Side-chain swaps in a nanobody designed against a DUF4189 protein

The target was a bacterial DUF4189 domain-containing protein. The site comprised a surface of strands, their neighboring loops and an adjoining helical segment. All structures and binding changes described here were computational predictions, not observations.

Target sequence: MKHIRTSLLLVAIFLPLFANAGDGYKITGKSGVMYFVAIDSSQQNNEDIYRYAVGEACAGKAICQVQYWVGSAPNSFPLTDSEVDSKLVHWQQNLNTGLRRWLVKCSASNLFASERECM

Starting nanobody (VHH): QWQLVESGGGLVQAGGSLRLSCTASGFDFSKYYMGWYRQTAGNEREWVALIDTNGATSYADSVKGRFTISRDNAKNTVYLQMNSLKPEDTAVYYCTAWNIGIGSRDGGDYWGQGTPVTVSS

Residues were numbered sequentially along each chain, not by an antibody scheme. In the binder's first two binding loops, CDR1 and CDR2, Y33 and D52 hydrogen-bonded to target N94, while L50, D52 and A56 rested against target V33, I63 and N96, respectively. Framework residues Y37, E44 and W47 met target S31, S76 and G32. In CDR3, W98 lay against target V33 and Q65, the backbone of I100 and G101 bonded to target Q92, and R105 engaged target L79 and D81. Each design was compared with the baseline, the best sequence up to that point.

In the model, G103→S/G108→A appeared to leave the binder far better at binding. Neither glycine had made a lasting contact. Binder S103 now hydrogen-bonded to target Q67, A108 remained without a partner, and I102 lost contact with target L103. The new bond may have helped, as may the stiffening of CDR3 on replacing glycines, but the swaps were not tested separately. This design became the baseline.

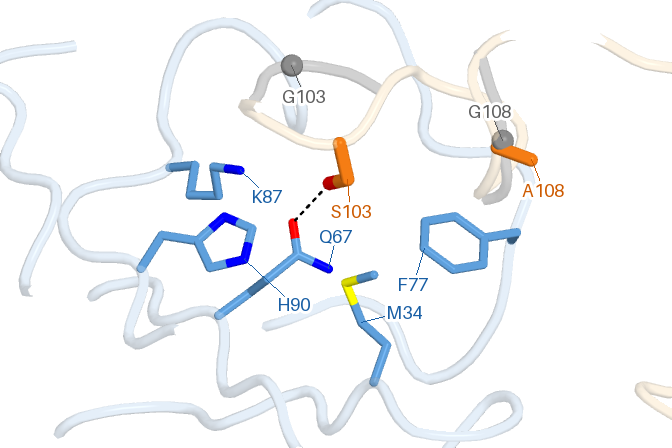
G103→S/G108→A near target Q67, F77 and K87, with old side chains gray, new ones orange and target residues blue. Only one of the repeated predictions is pictured each time, with dashes for its possible hydrogen bonds; a bond that most other predictions lack is treated as absent in the text.

With L50→Y/D52→Q introduced, binding was predicted to weaken greatly. Binder L50 had nestled against target V33 and I63, and D52 had touched I63 and bonded to N94. The variant could not be placed reliably, so its contacts were unknown; the larger side chains may have crowded this patch.

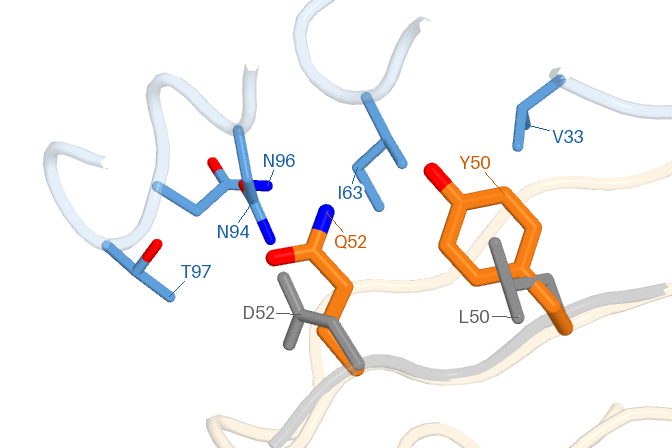
L50→Y/D52→Q overlaid on the baseline pose, near target V33, I63 and N94.

Once Y33→F/N54→Y/R105→G was introduced, the nanobody became a much weaker predicted binder, with no dependable pose. The swaps removed the hydroxyl that had bonded to target N94, the amide that had bonded to the target N96 backbone, and the charge paired with target D81. Any of these losses could have mattered.

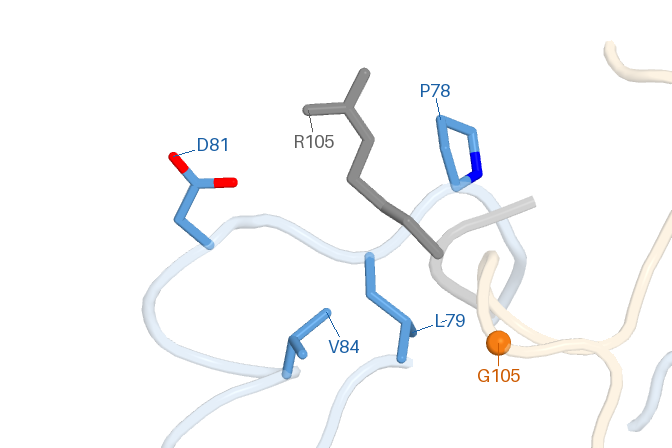
R105→G overlaid on the baseline pose, near target L79, D81 and V84.

The R105→F variant's affinity was estimated to be far lower than the baseline's. Binder R105 had formed a salt bridge with target D81, lain against L79 and V84, and paired backbones with L79. Phenylalanine gave no credible complex, suggesting that hydrophobic bulk could not stand in for a flexible, positively charged side chain.

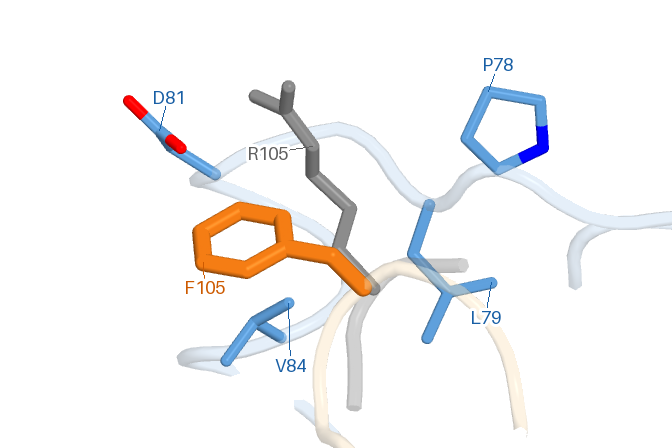
R105→F beside target P78, L79, D81 and V84.

Per the model, binding after A56→N moved upward. Asparagine rested on target N96, as alanine had. Elsewhere, binder W47 gained contact with target V33, and binder D52 lost contact with target I63. An amide plausibly suited its polar neighbor, although no new hydrogen bond explained the gain. The swap joined the baseline.

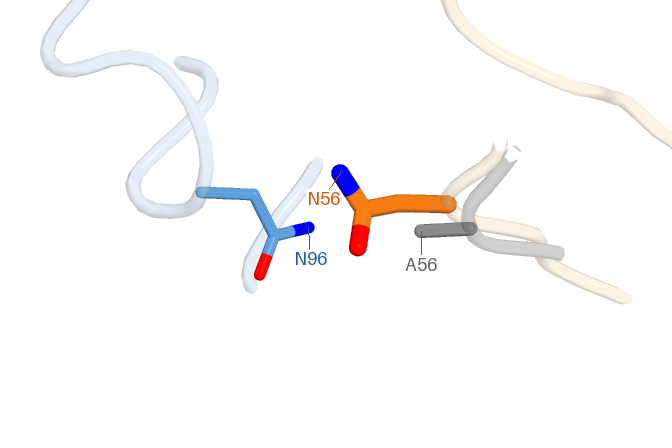
A56→N beside target N96.

D52→N/S103→Y/G107→F left the binder's predicted hold much looser. Binder D52 had bonded to target N94, S103 to target Q67 and K87, and G107 had only grazed target F77. No trustworthy pose emerged. Aromatic rings may have overfilled the space around CDR3, though the lost charge at position 52 could also have contributed.

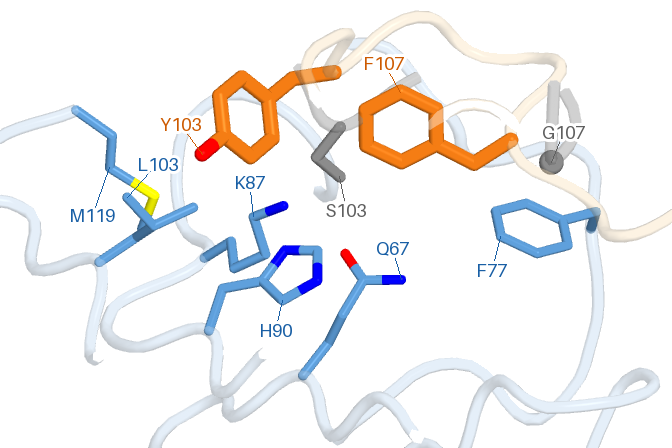
S103→Y/G107→F near target Q67, F77 and K87.

N54→D/R105→I appeared, in the model, to make the binder far worse at binding, and its placement was unresolved. Binder N54 had merely brushed target T97, whereas R105 had bridged to target D81 and bonded to the L79 backbone. Isoleucine, branched and uncharged, was therefore the likelier cause.

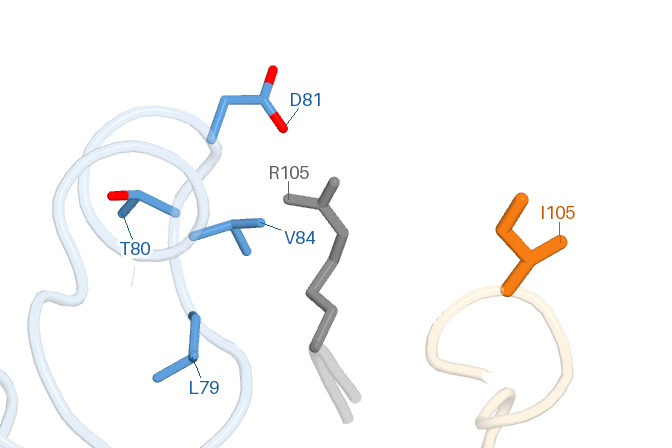
R105→I overlaid on the baseline pose, near target L79, D81 and V84.

When W98→M/S104→E was introduced, computed binding weakened. Binder M98 kept tryptophan's contact with target V33 but not M34. Where serine had skimmed target F77 and L79, E104 formed a salt bridge with target K105, bonded through its backbone to K87 and touched M119, but approached the like-charged target D85. The binder shifted, losing hydrogen bonds from I100 to target Q92 and from S103 to target K87. The new contacts apparently did not repay these costs.

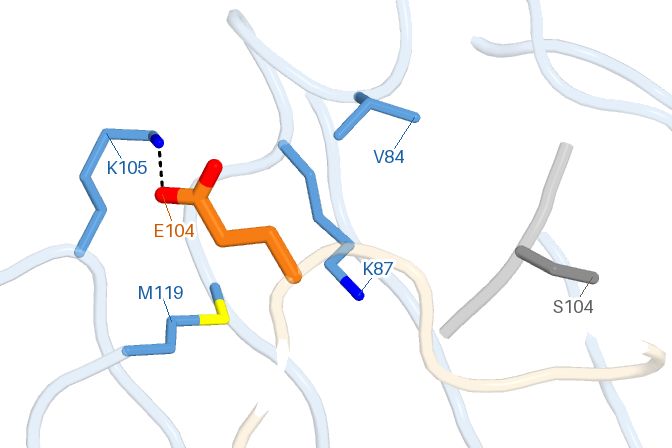
S104→E, with the old binder overlaid on the new pose, near target K87, K105 and M119.

With S58→R/R105→K/D106→T, the nanobody became a far weaker binder in the model and found no convincing pose. Binder S58 had lightly touched target V33, and D106 target F77 and P78. Lysine preserved the charge facing target D81, so that charge alone was evidently insufficient. The old contacts did not single out a cause.

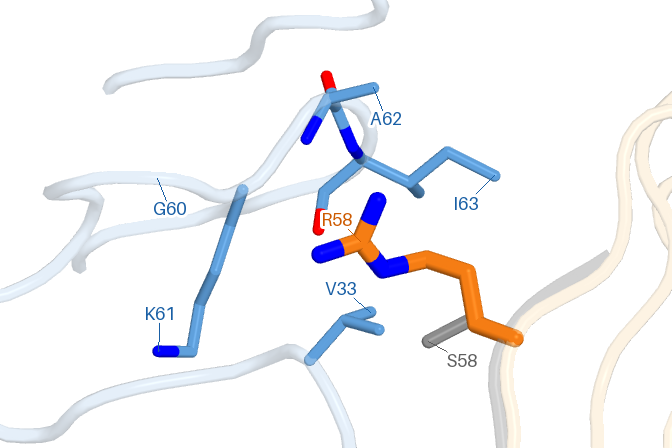
S58→R overlaid on the baseline pose, near target V33, K61 and I63.

The affinity of Y33→S/S104→P/R105→Y was estimated to be far below the baseline's. The swaps removed side chains that had bonded to target N94 and D81, and proline may have distorted CDR3. Without a reliable structure, these effects could not be distinguished.

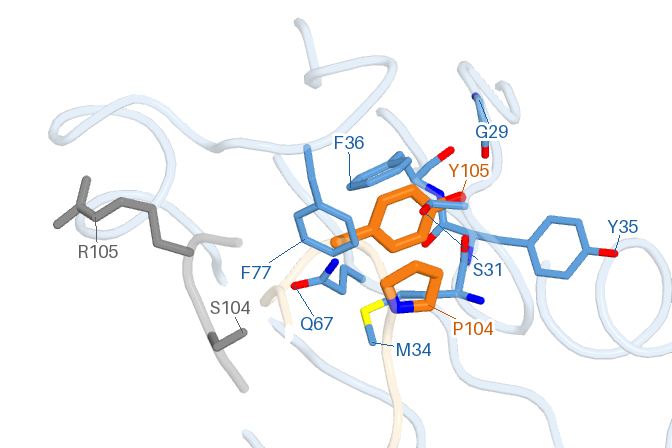
S104→P/R105→Y overlaid on the baseline pose, near target M34, Q67 and F77.

Modelled binding after Y33→N/R105→S moved sharply downward, and the pose was uncertain. Asparagine probably lacked tyrosine's reach toward target N94, while serine offered no charge for target D81 and little surface for V84.

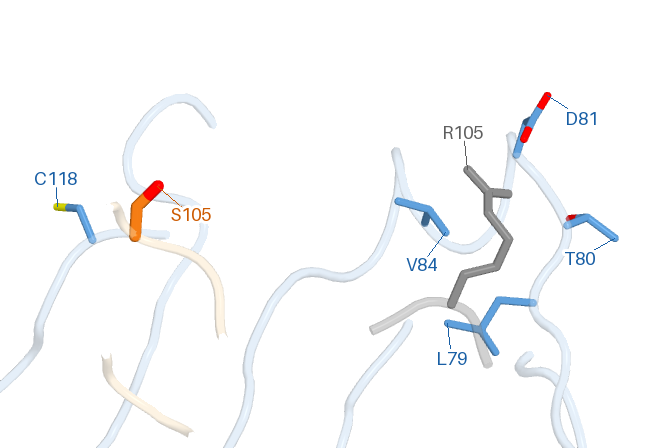
R105→S overlaid on the baseline pose, near target L79, D81 and V84.

S104→G/R105→Y left the computed hold far looser. The binder changed position: G104 only grazed target K87, Y105 only grazed target V84, and S103 lost its bond to target K87. Arginine's links to target L79 and D81 were gone, which probably mattered more than the faint contacts of binder S104.

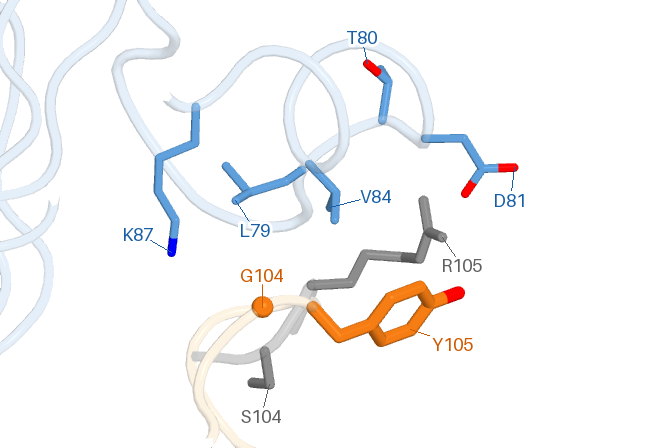
S104→G/R105→Y near target L79, D81, V84 and K87.

In the model, R105→S alone appeared to leave the binder far worse at binding, with no well-defined complex. Replacing the side chain that had spanned target L79, D81 and V84 was thus enough for a large predicted loss, even with binder Y33 intact.

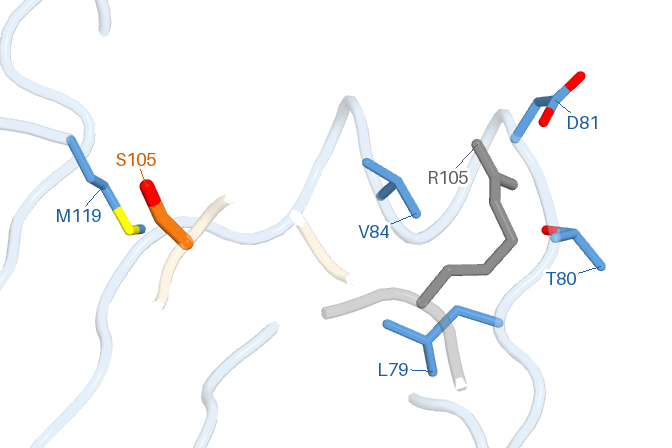
R105→S overlaid on the baseline pose, near target L79, D81 and M119.

On introducing R105→K/G107→V, binding was predicted to weaken. Binder K105 retained the salt bridge to target D81, the V84 contact and the backbone pairing with L79, but lost arginine's further bonding and packing with L79. Binder V107 settled against target F77, and I102 against target M119. The added packing brought no net benefit, and either swap could have caused the decline.

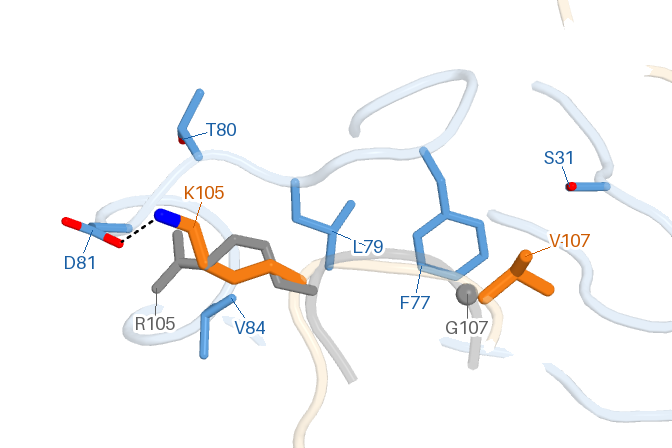
R105→K/G107→V near target F77, L79, D81 and V84.

Once N56→Y/R105→Y/D106→F was made, the nanobody became a much weaker predicted binder. Binder Y56 still lay against target N96, and F106 pressed on target P78. Y105 kept the backbone pairing with target L79 but offered D81 a hydrogen bond in place of a salt bridge, and binder S103 lost its bond to target K87. Aromatic packing seemingly could not offset the poorer polar interactions.

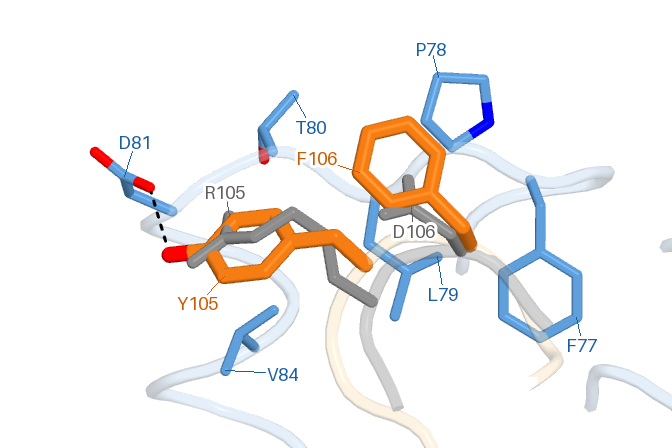
R105→Y/D106→F near target P78, L79, D81 and V84.

The N54→D/G101→D/R105→K variant's affinity was estimated to be higher than the baseline's. Binder D101 formed a salt bridge with target R101, which glycine had scarcely reached. Binder K105 preserved the bridge to target D81, the backbone pairing with L79 and the V84 contact, while D54 stayed marginal at target T97. The added charge pair was the likeliest source of the gain, though it was not isolated. All three swaps entered the baseline.

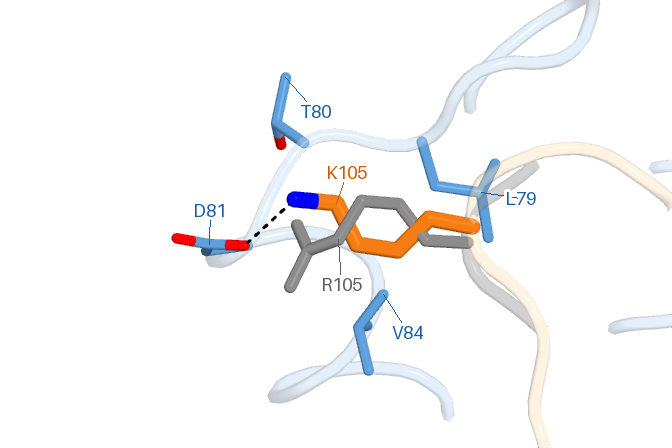
R105→K beside target L79, T80, D81 and V84.

Per the model, binding after N56→T/I100→D moved steeply downward. Binder T56 bonded to target N96 and touched I63, but D100 lost the backbone bond that I100 had made to target Q92. Binder D54 gained a bond to target N94 as Y33 lost its own, and W98 parted from target V33. A charge in place of isoleucine may have unsettled CDR3, although the threonine could not be ruled out.

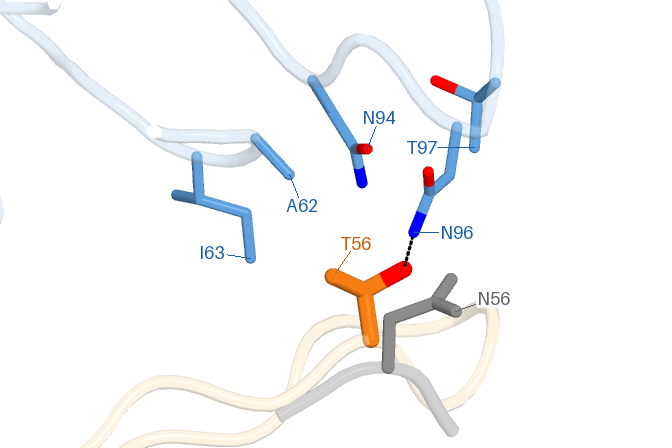
N56→T near target I63, N94 and N96.

The best design overall carried N54→D/A56→N/G101→D/G103→S/R105→K/G108→A. It was predicted to bind far better than the starting nanobody, with a confidently modelled interface.

Final sequence: QWQLVESGGGLVQAGGSLRLSCTASGFDFSKYYMGWYRQTAGNEREWVALIDTDGNTSYADSVKGRFTISRDNAKNTVYLQMNSLKPEDTAVYYCTAWNIDISSKDGADYWGQGTPVTVSS

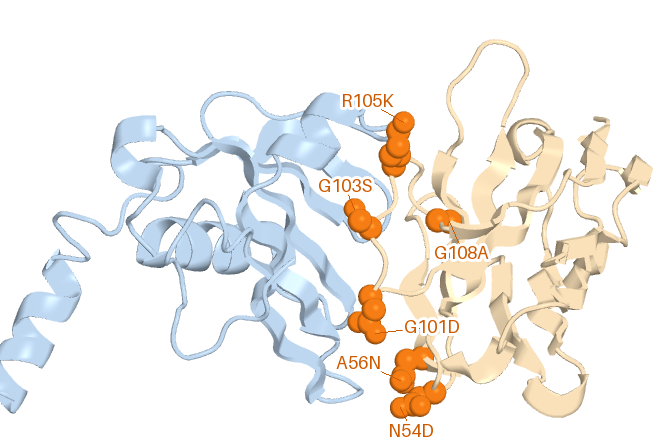
The final complex, with the target pale blue, the binder pale orange and side chains changed from the start as orange spheres.

Overall, the predictions favored a long, positive side chain at binder position 105, bridging to target D81 and resting on V84 while its backbone paired with L79. Arginine served, as did lysine in one combination; every design with an uncharged residue there fared far worse. They also favored an aspartate at binder 101 opposite target R101, an asparagine at 56 beside target N96, and small residues, serine and alanine, at 103 and 108. Of these gains, only the asparagine's was shown in isolation.

The rest of the favored interface used hydrophobic binder residues W47, L50 and W98 around target V33, hydrogen-bonding Y33 and D52 at target N94, and the I100 backbone at target Q92. The predictions argued against removing the charge at binder 105 and, less certainly because the swaps came in groups, against added bulk at 50, 52, 103 or 107, a smaller residue at 98, and an acid at 100 or 104.